# Nanobody mutations at a helical surface of an archaeal ParE toxin

The nanobody covered a largely helical surface of ParE, the toxin of an archaeal type II toxin–antitoxin system (parDE). This surface combined exposed hydrophobic side chains with polar and charged neighbours. All complexes were modelled, and the binding outcomes drawn from them were predictions rather than measurements.

Target: MLLNIMYEIRSIPLFDDVFSKIIPLNKQDDFKRRILKLSENPYAGKPLGYKYLREIKLDKFRVYYMVFDKEVIVLLITVSDKKTQKKTIDFIKQNTHLFKEIVKNINNKGVM

Starting nanobody: QVQLQESGGGLVQAGGSLRLSCAASGNIRSISFMGWYRQAPGKEREFVAGIMRGEIIYADSVKGRFTISRDNAKNTVYLQMNSLKPEDTAVYYCAALDSILAKNYWGQGTQVTVSS

Predicted complex (target, then binder):
Amino acid sequence: MLLNIMYEIRSIPLFDDVFSKIIPLNKQDDFKRRILKLSENPYAGKPLGYKYLREIKLDKFRVYYMVFDKEVIVLLITVSDKKTQKKTIDFIKQNTHLFKEIVKNINNKGVM
Amino acid sequence: QVQLQESGGGLVQAGGSLRLSCAASGNIRSISFMGWYRQAPGKEREFVAGIMRGEIIYADSVKGRFTISRDNAKNTVYLQMNSLKPEDTAVYYCAALDSILAKNYWGQGTQVTVSS
């Protein structure tokens, strides 16, 4: 029997701040629904040099996330438009160790 | 546009303690994270501890030994390093992340040396 694993989708303040600032209010609910589909298919997004680092395109925007198979978590990192895509990817890559430790801290809180 | 002023490094025996400070100034409105990274010779810079919007994050290697705190009025973070080990020897860098500009800001680094 094959089981579909449902990933928990978690955001960090970095994502929340940028999402609320960049995404028009009237599109935010639709984007949230489309992001939630990653729970069932975390690898749907385009890989960004690493299997675990992905982007999905929502209209003219990109949502960046990391997939953590052991923790069964999708961590929402940040958002960009097309103009800032490369800069944003470079920023994320500079901080991957921080994002990995964030997930470890989330998982530890969940089991306490 | 953001300046980070750090202090508190030095030489200490194993088992000892040090306290690092980092004050941020300038255009800090969109700083979403302040914290510490470190880099030992021949190694990549690695995350140590940080505060993101009041959430505290520690690397596993320092959890239980290091404590990070923040003085919001001074925009200053502190790293209390206890039970220091030779493996903690590194240059410690204060870091601030600007979420809107997608940019890292770094301090100049302060040497921490733990002798056995």

Numbering ran sequentially along each chain, without an antibody scheme. Each step mutated the reference, the best nanobody so far, which was initially the starting design.

## CDR2 and CDR3 along the target's N-terminal helix

In step 1, R53S with Y58Q left predicted binding essentially unchanged. In CDR2, S53 still lay against target P13 but gave up the arginine's salt bridge to D17, while either residue at 58 only grazed the target. The salt bridge appeared dispensable, perhaps because water competes for exposed charges.

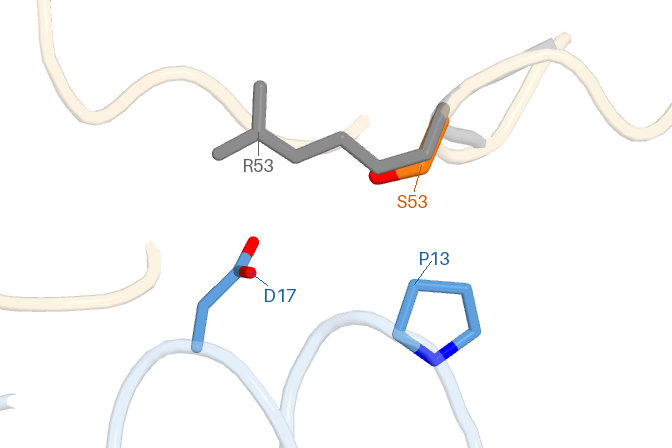
R53S near target P13 and D17, with the old side chain gray, the new one orange and target residues blue. The close-ups each come from a single predicted structure, whose polar contacts are dashed; some don't hold up in repeat predictions, and the text doesn't count them.

Step 2, I100M with L101I in CDR3, ranked about level with the reference. M100 retained the hydrophobic contact with target V18 and K21 and also reached D17. Binder residue 101 bonded to target K87 through its backbone, which either side chain allowed. Neither pair of mutations was kept.

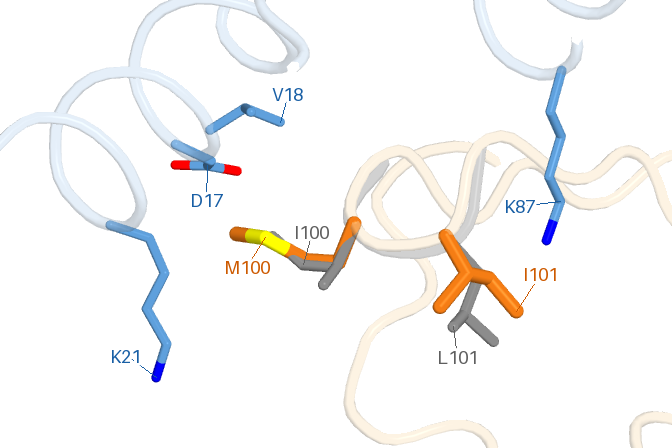
I100M and L101I with target D17, V18, K21 and K87.

## The central patch and surrounding loops

F33S, in step 3, sharply reduced predicted binding. The CDR1 phenylalanine had rested on target L98, whereas serine made no stable contact. Framework hydrogen bonds from Y37 to target N95 and from the F47 backbone to target H97 also disappeared. A small polar residue probably left this hydrophobic spot unfilled.

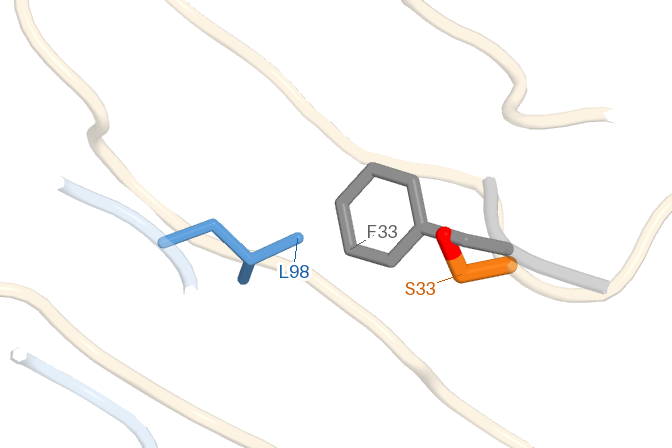
F33S beside target L98.

Step 4 combined I57Q, A102F and N104Y and ranked far worse. Binder I57 had contacted target E101 and I102, while binder A102 and N104 flanked target F91, the asparagine also hydrogen-bonding to N95. The mutant could not be placed reliably. Crowding by two new rings was plausible, but no mutation was isolated.

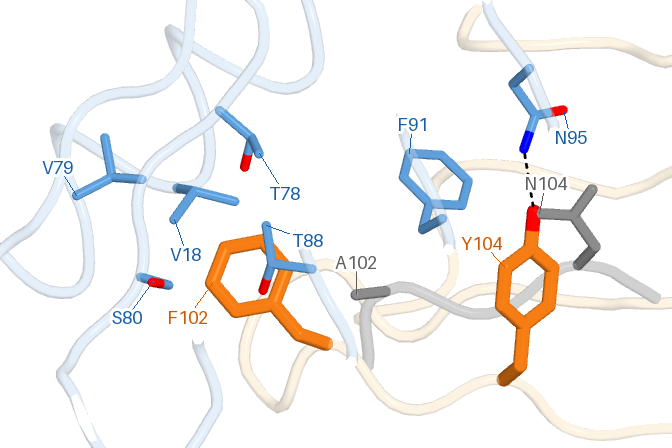
A102F and N104Y among target V18, T78, T88, F91 and N95.

With L97V and S99N in step 5, the modelled interface deteriorated markedly. The shorter V97 still met target F91 but no longer reached N95, and binder Y37 lost its hydrogen bond to that residue. N99 stayed against target L14 and added a hydrogen bond to D17, which evidently did not compensate.

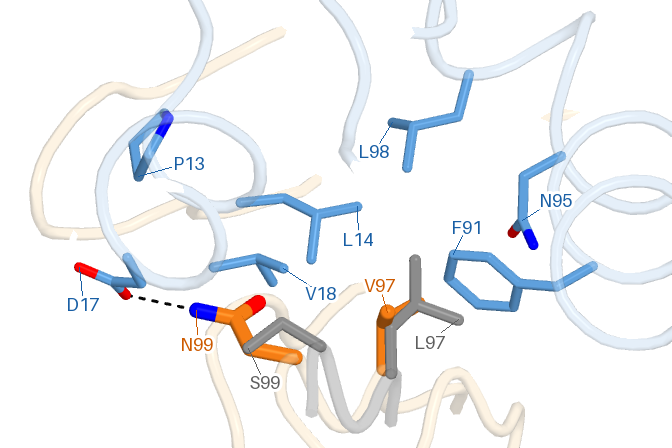
S99N and L97V with target L14, D17, F91 and N95.

Step 6 introduced S32T, I57L and I100P, and the result was expected to be a much weaker binder. Binder S32 had been marginal, but I57 had covered target E101 and I102, and I100 had covered V18 and K21. No dependable arrangement emerged, leaving the cause unresolved.

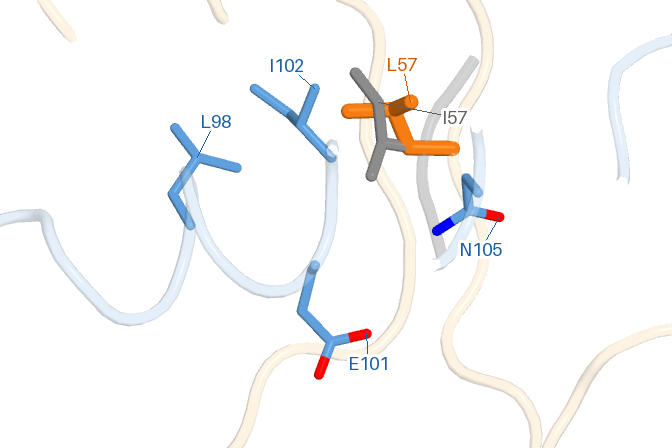
I57L near target L98, E101, I102 and N105.

F33Y with M52N, in step 7, also ranked far worse. Y33 kept target L98 and reached I102. However, binder M52 had spanned target I12, P13 and I102, whereas asparagine only brushed P13. Losing this nonpolar cover was a likely cost, although the tyrosine hydroxyl could have contributed.

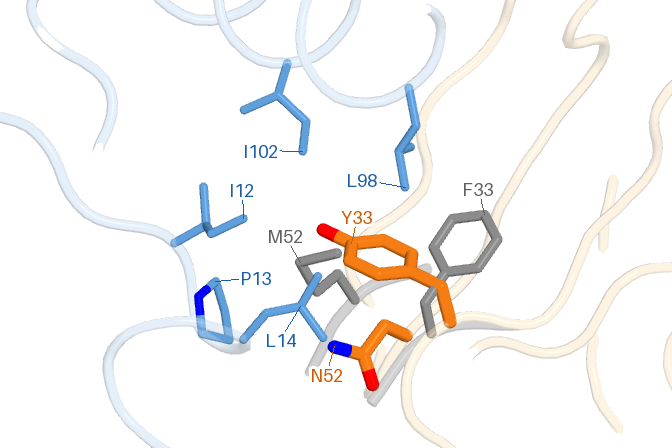
M52N and F33Y with target I12, P13, L98 and I102.

In step 8, F33L with Y58D improved predicted binding. Leucine preserved the hydrophobic contact with target L98, suggesting that no ring was needed there. D58 formed a backbone hydrogen bond to target N105, which tyrosine had only skimmed, and framework E46 gained contact with target H97. The credit could not be divided, and both mutations entered the reference.

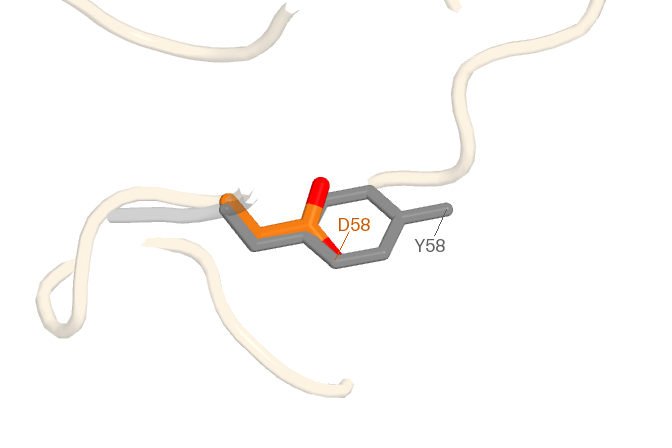
Y58D, with no target residue close enough to be drawn.

## CDR3 and CDR2 along the target's C-terminal region

Step 9, comprising D58Y, L101M and N104R, greatly reduced predicted binding and gave no trustworthy placement. Binder N104 had touched target F91 and hydrogen-bonded to Q94 and N95. A long, charged arginine may have fitted that polar site poorly, but the accompanying mutations prevented a firm assignment.

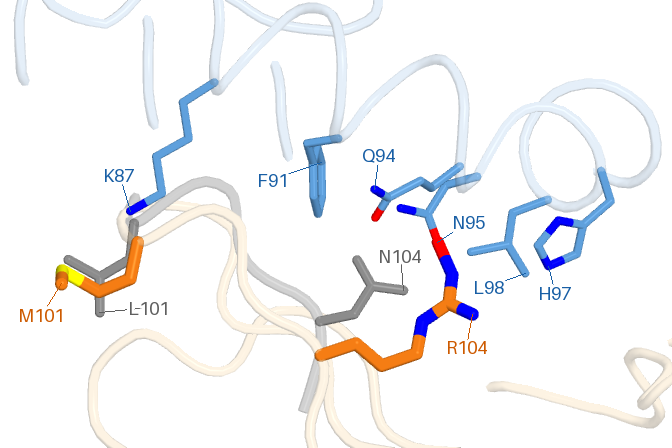
N104R and L101M with target K87, F91, Q94 and N95.

M52E, E55S and D58Y together ranked worse in step 10. E52 hydrogen-bonded to the backbone of target L14 but lost methionine's contact with I12. S55 gave up a salt bridge to target K109, and Y58 lacked the backbone bond to N105. As in step 7, a polar residue at 52 accompanied a decline.

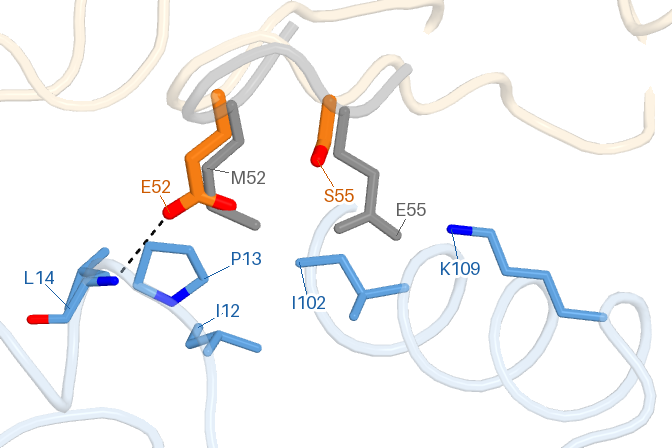
M52E and E55S with target I12, P13, L14 and K109.

The single mutation L97F, in step 11, made the modelled interface deteriorate severely. Leucine had fitted against target F91 and N95, but the phenylalanine variant had no reliable binding position. The contacts therefore could not show why this hydrophobic exchange was unfavourable.

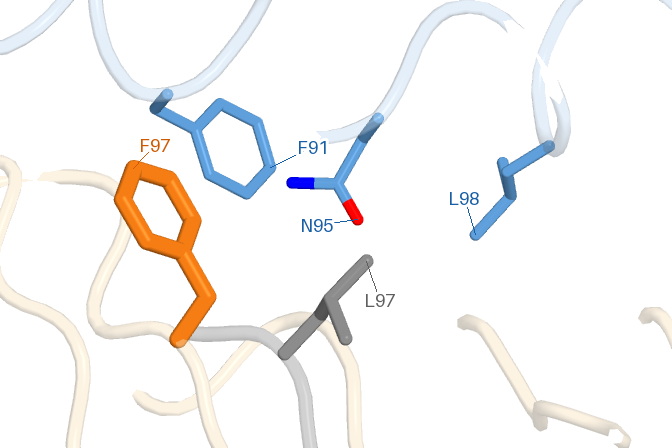
L97F beside target F91, N95 and L98.

Step 12 made N104T alone, yielding a design expected to be a stronger binder. Threonine kept the hydrogen bonds to target Q94 and N95 without the asparagine's packing against F91 and Q94, and binder A102 gained contact with target T88. The compact side chain may have let CDR3 settle closer. This became the reference.

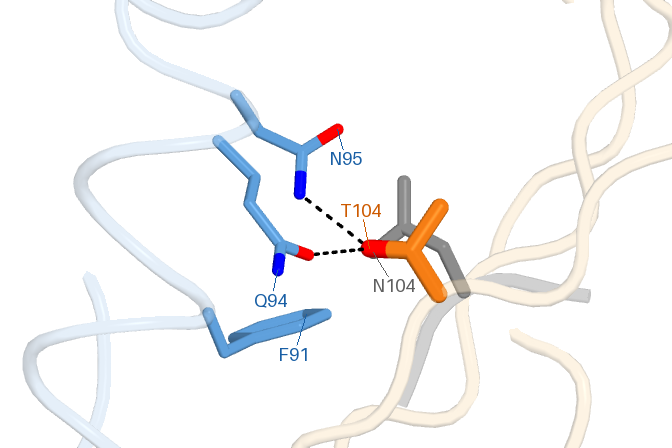
N104T with target F91, Q94 and N95.

## The rim of the interface

E55S in step 13 left predicted binding about the same and was not retained. In this reference, binder E55 only grazed target K109, and serine made similarly slight contact with M112. The position appeared peripheral.

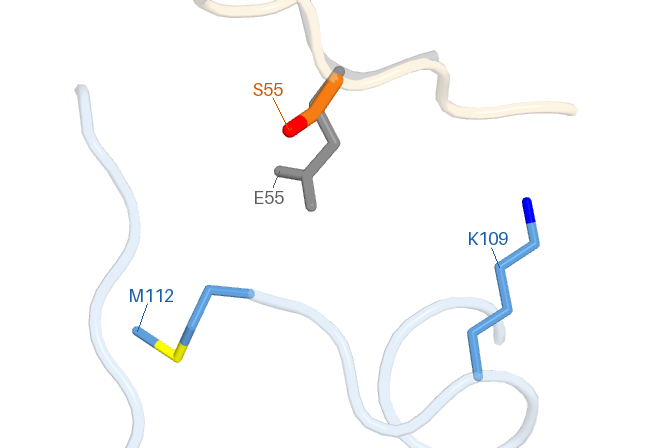
E55S near target K109 and M112.

Step 14 brought together D58Y, S99G and K103T and ranked better. T103 hydrogen-bonded to target K87, where lysine had merely brushed F91, and removing a positive charge near K87 may also have helped. G99 gave up firm contact with target L14. The restored Y58 kept the backbone bond to target N105, so that bond did not require aspartate. All three were carried forward, their separate effects unknown.

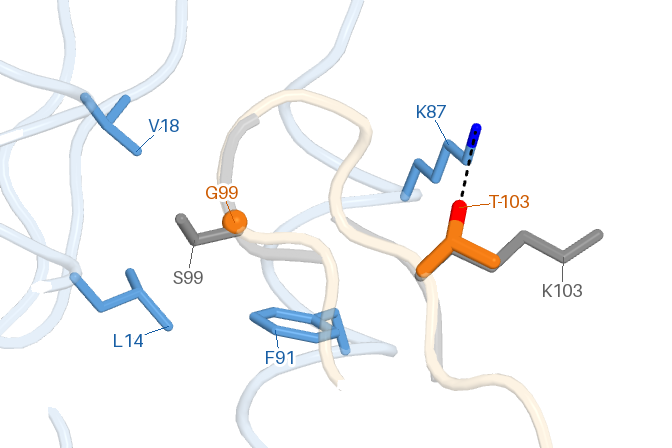
S99G and K103T with target L14, V18, K87 and F91.

In step 15, A59N, L97Y and L101Q left predicted binding roughly unchanged, and the reference stood. Y97 lay against target L14 and F91. N59 hydrogen-bonded to target H97, displacing the contacts of binder E46 and F47 there, while Q101 lost the backbone bond to target K87. Gains and losses may have cancelled. Because tyrosine was accommodated in this setting, size alone could not explain the L97F result.

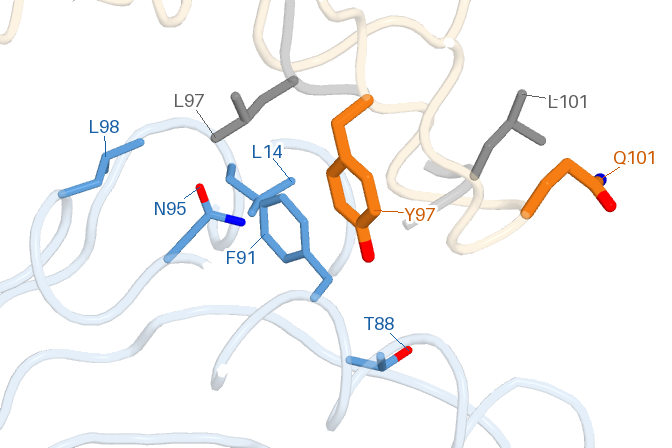
L97Y and L101Q with target L14, T88, F91 and N95.

S32R with I100P reduced predicted binding in step 16. R32 added a salt bridge to target D17 but approached the like-charged K21, while P100 still contacted V18 and K21. Repulsion or proline's constraint on the loop could have outweighed the new bridge.

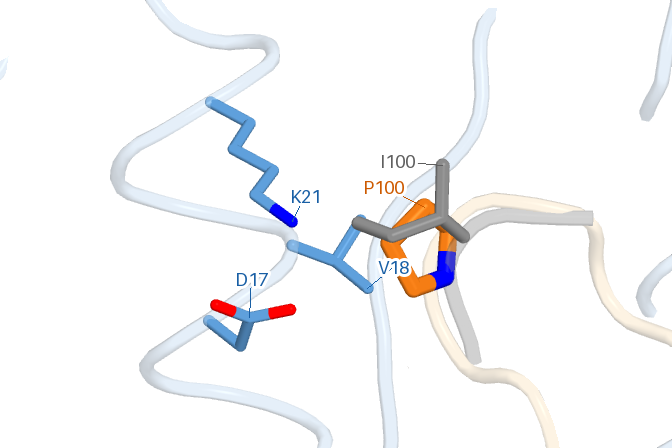
I100P with target D17, V18 and K21.

## The interface as a whole

The step 14 design was the best overall and ranked far better than the start, with a confidently modelled interface. It carried F33L, S99G, K103T and N104T, with position 58 back at tyrosine.

Final nanobody: QVQLQESGGGLVQAGGSLRLSCAASGNIRSISLMGWYRQAPGKEREFVAGIMRGEIIYADSVKGRFTISRDNAKNTVYLQMNSLKPEDTAVYYCAALDGILATTYWGQGTQVTVSS

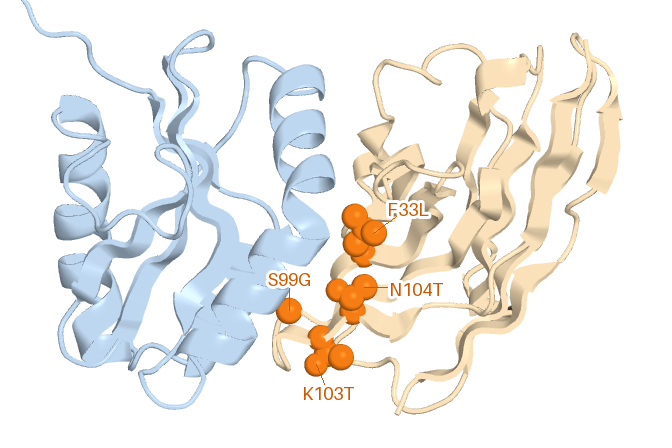
The final complex, with the target pale blue, the binder pale orange and side chains differing from the start as orange spheres.

The predictions favoured hydrophobic side chains over the target's nonpolar patches: binder L33 on L98, M52 on I12 and P13, I57 on I102, L97 on F91, and I100 on V18. Framework Y37 and F47 supported these at target N95 and H97. In CDR3, the preferred arrangement combined a small residue at 102 with threonines at 103 and 104, bonding to target K87 and to Q94 and N95, respectively. Binder positions 53, 55 and 58 tolerated change.

The clearest mutations to avoid were F33S and L97F, each unfavourable alone in the reference tested. Polar residues at 52, bulky ones at 102 or 104 and proline at 100 were suspect, although seen only in combinations. New bonds to target D17 brought no net predicted gain, whereas every improvement preserved the central hydrophobic cover while refining the polar contacts around it.